Annotated walk-through: a nanobody against an Ignavibacteriota sigma factor domain

Target, RNA polymerase sigma factor 70 region 4 type 2 domain-containing protein from Ignavibacteriota: MDYLNISNKELNQLLEKSKEGDSKAFSDLSKTIRDISYSYFLSKHHQKRIINIDDVEDLTNNVYLAFAEQFEIITMLENWLRRVLFLTFIRWYKRNKSKVSVELNESIIAEINPVSESVNIDASTALSVLEKFSEEKQEIVKLRFWGDLKFSEIAEKMNKNEAAVKKMFYRTLNEIKEKLD

Starting nanobody, numbered sequentially from its first residue: QVQLQESGGGLVQPGGSLRLSCAASGFTVDDYFMGWFRQAPGKEREFVAASFGSGGATNYADSVKGRFTISTDNAKNTVYLQMNSLNSGDTAVYYCAAKDVLGGPGWRSMKYAYWGQGTQVTVSS

This is the structural model for those sequences.
């Protein structure tokens, strides 16, 4: 996953170069956005919230199209992308409820209710300081923020105990909050 | 049911300032392109400003860039337009609008799904 290896500073530099007409920068940024988007929707597929793998590709393309149409007015890429990923999924989900089991429908609605997603740390702010952290802490935070992976999925991917991943994630968030004070 | 209600319009002297508010209900403002448009007497409605995602994207008409600022207060589900250095060319009815961010290009066009009823701004000496 290329997005684990690119910093927030590098992403925003690519955005500014893209706005200046640099086609290589636009291509590189577009690839990163596709990688992030694919990871996000593939996680939903593994969680059985998206049943058909072809929908993962279609949703990924929709995010790319939104980026291609709007990149000139994006001012905080992290905020924009995080929001577009969520809205792309939730609107597809609402349109396609009949393709998801009744049990999963109730679980998905409860989890993705905007009221239940009150996170106190802004994505742009958290990612801006994350590069100062160990590679392991960076990976956990990026998989959580960009990939929307559950801690069990992160643990499997990193060959770690789930409780240890969860502990490291919240410790990292607290350290981020302290650095922003 | 979606509703948009503008307020804060009025009479102001040239060079003055005014803040418009747009209270939204039936949806979360942070999830939409929220736009401000205006219509002067005898003219077509024109784009003023738009924003999405807590400052993730913003855009202004050239005629207001540097003078006007669009912002949101998610706790109040309200969008603002801070208008500074007003001149007679800013006299118009101002409309708040909401657009699906995933509905294609057109944050500058009249392709917004929801519209308020407008609030009058008059700049006169």

The structures described here are computed models, and each outcome is a predicted interface ranking, not a measured affinity.

1. The first mutant carried one edit, T58I, in the second binding loop (CDR2) of the nanobody. In the starting design, T58 paired with the target's I73, backbone to backbone. The edit was predicted to improve binding, so T58I was carried forward. I58 kept the same backbone pairing. Elsewhere, the binder's S54 gained a backbone H-bond to N79, while P105 lost its packing against E69. The contacts don't fully explain the gain, but a larger, nonpolar side chain probably suits this spot beside I73.

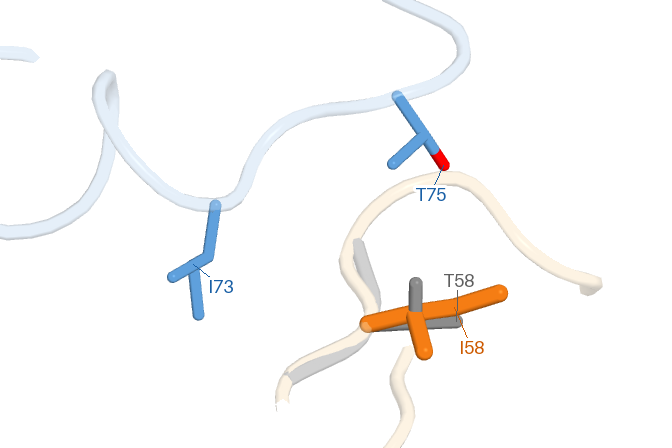
T58I in close-up, with the old side chain in gray, the new one in orange and target residues I73 and T75 in blue. Dashes in these pictures mark polar contacts in a single prediction; the text counts only contacts that most of the models share.

2. The next mutant tested M110D, late in the third binding loop (CDR3). M110 had no lasting contact with the target. The edit was predicted to impair binding, and the running best stayed as it was. D110 made no lasting contact either, but its neighbors did less: L102 no longer packed on L87, and W107 lost its packing on Q70 and I73. The effect therefore looks indirect. Putting a charge in place of a nonpolar side chain may have disturbed the loop.

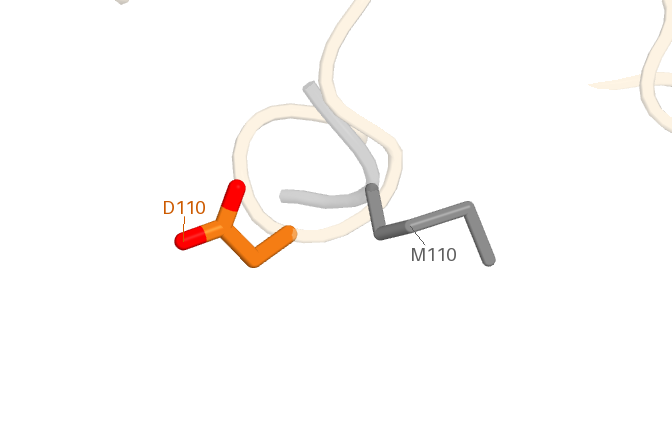
M110D, with the old binder laid onto the new pose; no target residue lies close enough to be drawn.

3. Y32D changed the first binding loop (CDR1), where Y32 only grazed the target's R91. Binding was predicted to be far worse, and the edit was dropped. The model gave no trustworthy placement for this mutant, so no new contacts can be read. Charge alone would not have suggested this result, since aspartate is opposite in charge to R91. Losing the large aromatic ring is a likelier cause, though Y32's slight contact doesn't account for so big a drop.

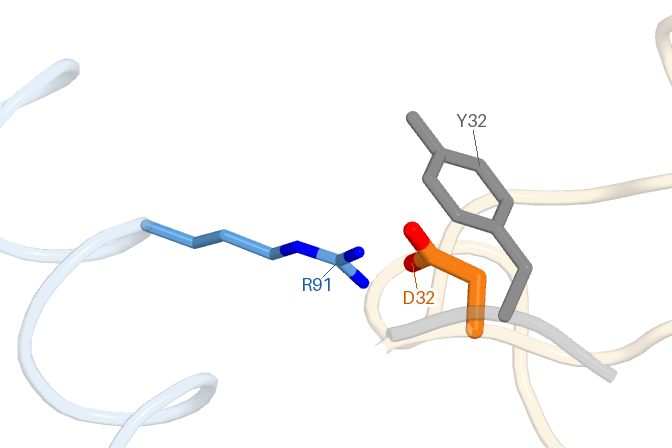
Y32D, laid onto the earlier design's pose, with target residue R91.

4. This mutant joined two edits, F52L + L102W. F52, in CDR2, packed on W80, R83, V84 and L87; L102, in CDR3, packed on L87 and T88. Together the edits were predicted to impair binding severely, and neither was kept. The complex could not be placed reliably, so the fate of these contacts is unknown. Leucine is nonpolar like phenylalanine but lacks its ring, which may have weakened the contact with the W80 patch. The pair doesn't show which edit did the harm.

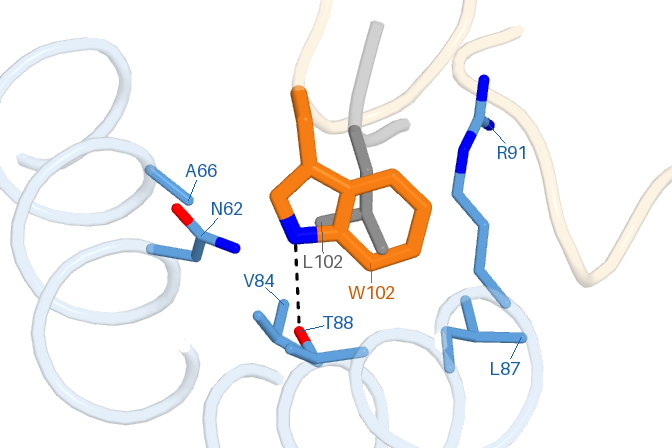
L102W, with target residues N62, A66, V84, L87, T88 and R91.

5. Three edits came together here: D30E + F33D + F52Y. D30 formed a salt bridge with R83, F33 packed on Q70 and I73, and F52 packed on W80, R83, V84 and L87. A large loss of binding was predicted, and the running best was unchanged. Again, the modelled pose was too uncertain to yield contacts. F33D is a plausible contributor, because it puts a charge where a nonpolar ring had faced I73, but the three effects cannot be separated.

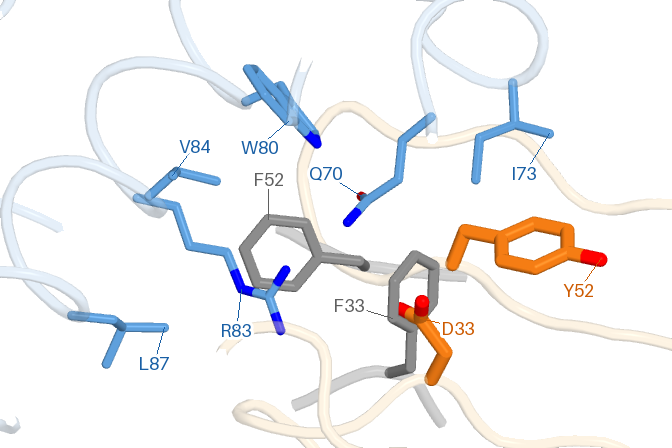
F33D and F52Y, with target residues Q70, I73, W80, R83, V84 and L87.

6. The next set was S54G + G56S + M110D. S54 made a backbone H-bond to N79, G56 paired backbone to backbone with T75 and M76, and M110 had no lasting contact. The trio was predicted to improve binding, and all three edits were carried forward, including M110D, which had looked harmful alone. S56 kept the backbone pairing, added a backbone H-bond to T75 and packed on M76, N79 and W80. G54 merely came near M76. There were losses too: D30's salt bridge with R83, L102's packing on L87 and W107's on Q70. The side chain that glycine lacked at 56 may have helped, but no single edit can take the credit.

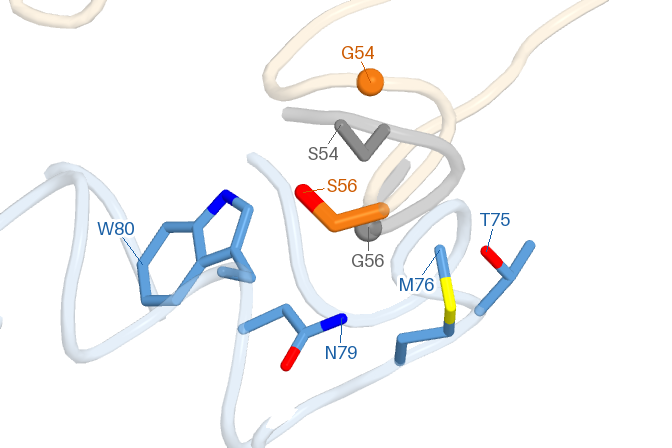
S54G and G56S, with target residues T75, M76, N79 and W80.

7. G54T + V101G + P105L came next. G54 only skimmed M76. V101, in CDR3, made a backbone H-bond to Q70 and packed on L87, while P105 packed on E69. Predicted binding was about the same, and the running best was retained. T54 touched M76 as lightly as before, G101 lost its contacts, and L105 packed on Q70 and I73 instead of E69. D30 regained its salt bridge with R83, L102 packed on L87 again, and G104 gained a backbone H-bond to E69, but D100 no longer packed on R91. The gains and losses may simply have offset each other.

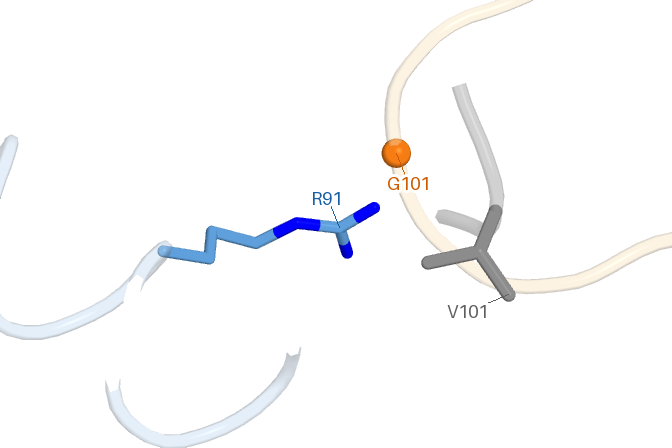
V101G, with the old binder laid onto the new pose and target residue R91 drawn.

8. This mutant paired F52E + P105T. F52 lay against W80, R83, V84 and L87; P105 packed on E69. Binding was expected to be far worse, and both edits were discarded. E52 kept only a slight contact with R83, while T105 packed on I73 and G104 gained a backbone H-bond to E69. Glutamate's charge is opposite to that of R83, yet that probably couldn't replace a large nonpolar ring beside W80, V84 and L87. P105T was not tested separately.

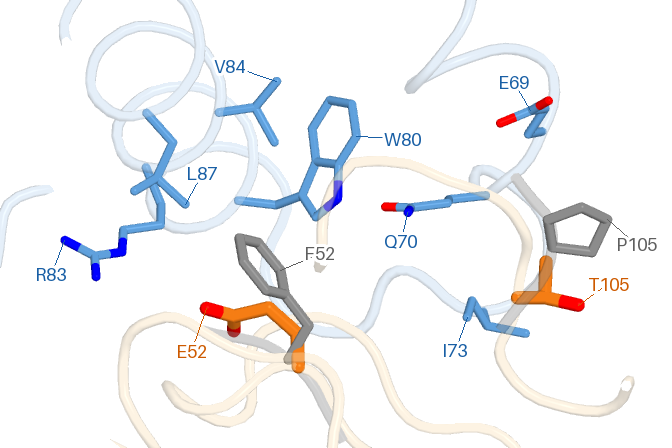
F52E and P105T, with target residues E69, Q70, I73, W80, R83, V84 and L87.

9. T28V + D30E + S56G followed. T28 had no lasting contact, and D30 only brushed R83. S56 paired with the backbone of T75 and M76, made a further backbone H-bond to T75, and packed on M76, N79 and W80. The set was predicted to impair binding badly, so nothing was carried forward. V28 remained without contact, and E30 now packed on R83. G56 kept the backbone pairing but lost the extra H-bond and all the packing. That loss of side-chain contact at 56 is a reasonable suspect, though not an isolated one.

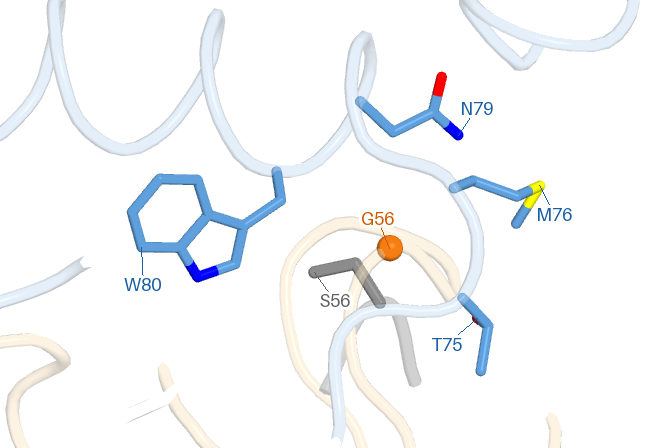
S56G, with target residues T75, M76, N79 and W80.

10. F52I + V101Y changed two contact positions. F52 covered W80, R83, V84 and L87, while V101 made its backbone H-bond to Q70 and packed on L87. The computed result was a steep decline, and the running best stood. Y101 looked busier than V101: it kept the H-bond to Q70, packed on V84, L87 and T88, and H-bonded to T88, including its backbone. D30 also regained its salt bridge with R83, and L102 moved its packing from T88 to A66. But I52 had only light contact with Q70 and W80, S56 no longer packed on M76, and D100 no longer packed on R91. The loss of the aromatic ring at 52 may have outweighed the new contacts.

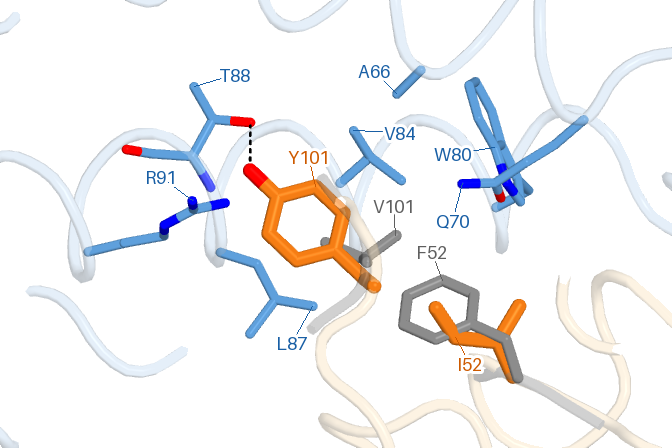
F52I and V101Y, with target residues A66, Q70, W80, V84, L87, T88 and R91.

11. D31L + A57E + D100H altered all three loops. D31 formed a salt bridge with R83, packed on L87 and made a backbone H-bond to R91. A57 packed on I73, and D100 both packed on and formed a salt bridge with R91. Much weaker binding was predicted, and the edits were not kept. No dependable pose emerged, so the replacement contacts are unknown. Removing two negative charges that faced R83 and R91 is a likely part of the problem, but A57E may also have contributed.

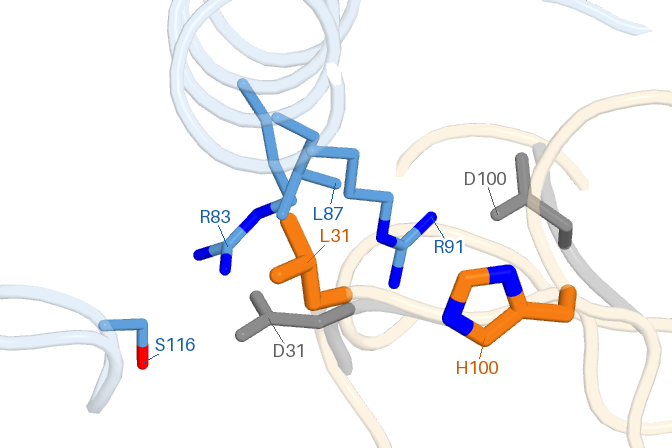
D31L and D100H, laid onto the earlier design's pose, with target residues R83, L87 and R91 among those drawn.

12. S56G + A57L + I58T rewrote three neighboring CDR2 positions. S56 held T75 and M76 through its backbone and packed on M76, N79 and W80; A57 packed on I73; I58 paired with I73 backbone to backbone. The trio was predicted to impair binding greatly, and the running best did not change. The model could not settle on a pose, so no contacts can be compared. I58T reversed an edit that had been favorable alone, which fits a preference for a nonpolar residue there, but the shares of the three edits remain unknown.

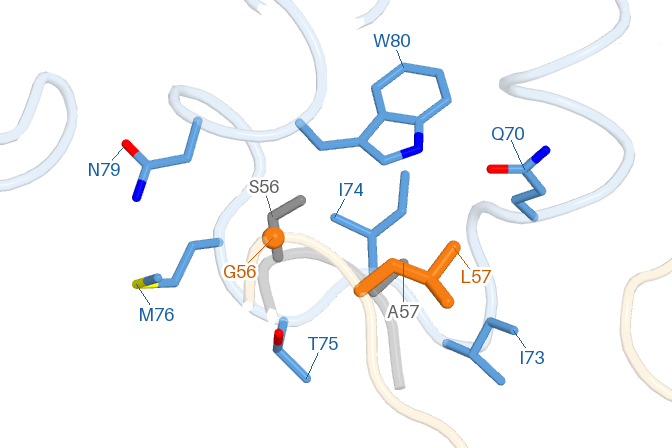
S56G and A57L, with target residues including I73, T75, M76, N79 and W80.

13. K99G was a single edit at the start of CDR3, where K99 had no lasting contact with the target. Predicted binding barely moved, so the edit was not adopted. G99 made no lasting contact either, though G104 gained a backbone H-bond to Q70. The simplest reading is that K99's charged side chain had little interaction to lose.

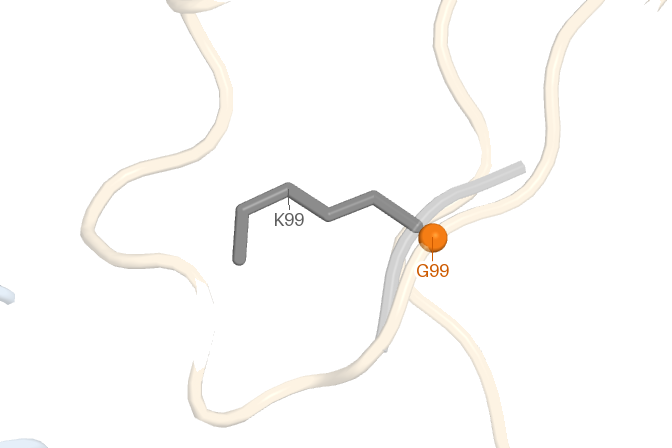
K99G, where no target residue is close enough to be drawn.

14. S56A + G106S was next. S56 made its backbone H-bonds to T75 and M76 and packed on M76, N79 and W80; G106 had no lasting contact. This mutant was predicted to improve binding, and both edits were carried forward. A56 preserved every contact listed for S56. S106 came only lightly near I73, and L102 lost its packing on T88. The serine hydroxyl at 56 was apparently not needed, and a small nonpolar side chain may sit better beside M76 and W80. Because G106S came along, the gain can't be assigned to either edit.

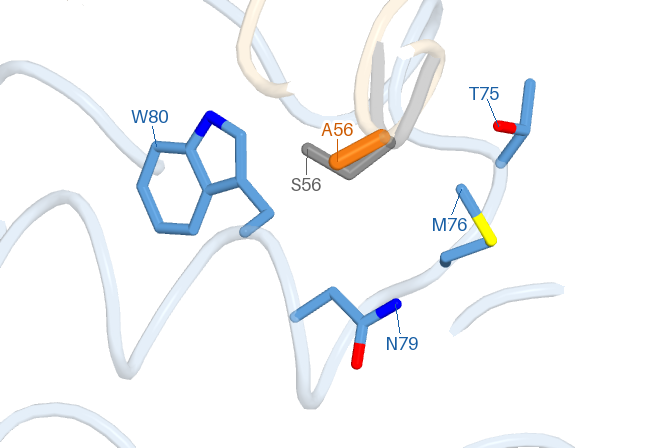
S56A, with target residues T75, M76, N79 and W80.

15. P105V changed a CDR3 residue that only skimmed E69. Binding was predicted to be about the same, and P105 stayed. V105 packed on E69 and made a backbone H-bond to it, so contact increased without a predicted benefit. Contact with E69 may simply count for little here.

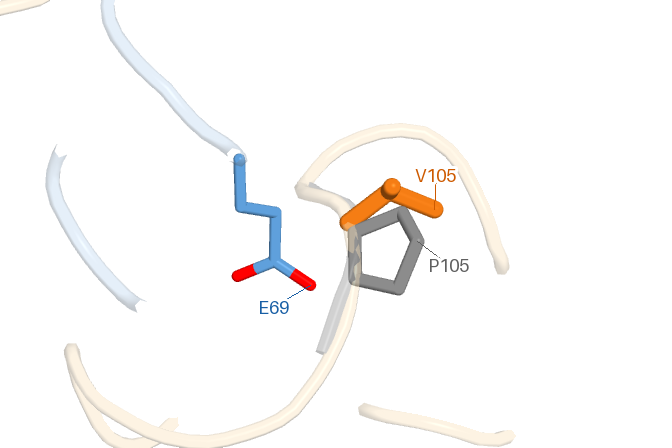
P105V, with target residue E69.

The overall best design is therefore the mutant from paragraph 14. Relative to the start it carries S54G, G56A, T58I, G106S and M110D, and it is predicted to bind far better.

Final nanobody: QVQLQESGGGLVQPGGSLRLSCAASGFTVDDYFMGWFRQAPGKEREFVAASFGGGAAINYADSVKGRFTISTDNAKNTVYLQMNSLNSGDTAVYYCAAKDVLGGPSWRSDKYAYWGQGTQVTVSS

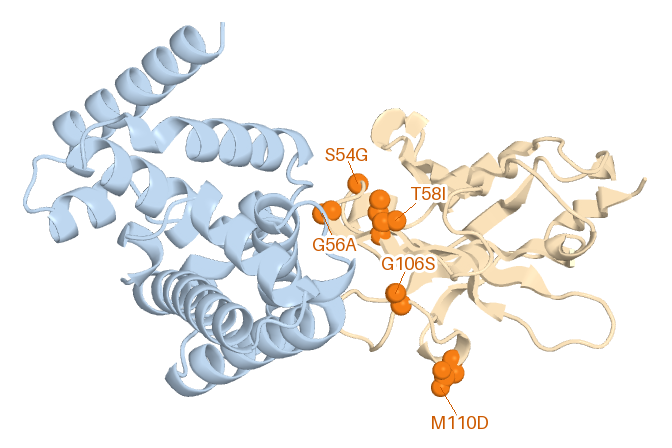
The whole final complex, with the target in pale blue, the binder in pale orange and the side chains that differ from the start as orange spheres.

What this target wants from a binder

The predictions favor a large aromatic residue at F52, facing W80, R83, V84 and L87. Leucine, tyrosine, glutamate and isoleucine all appeared there in mutants that fell sharply, though always alongside other edits. F33, packed on Q70 and I73, is probably best left nonpolar, and Y32 should stay aromatic: Y32D was harmful by itself.

In CDR2, the backbone pairing with I73, T75 and M76 is worth protecting. Position 58 favors isoleucine over threonine. Position 56 seems to want a small side chain, with alanine in the best design and glycine in weaker sets. A57 also packs on I73, and both larger replacements, glutamate and leucine, came in failing sets.

The target's arginines call for acids: D31 opposite R83 and D100 opposite R91. Avoid removing these charges, although they were only tested together. D30 is less clear, since its salt bridge with R83 came and went, and D30E was never tried alone.

Positions 99 and 105 look tolerant, so they offer little to gain. More contacts don't guarantee a better prediction, as V101Y showed beside F52I. Finally, residues that don't touch the target can still matter: M110D looked harmful alone yet belonged to a set that improved, so its value appears to depend on its surroundings.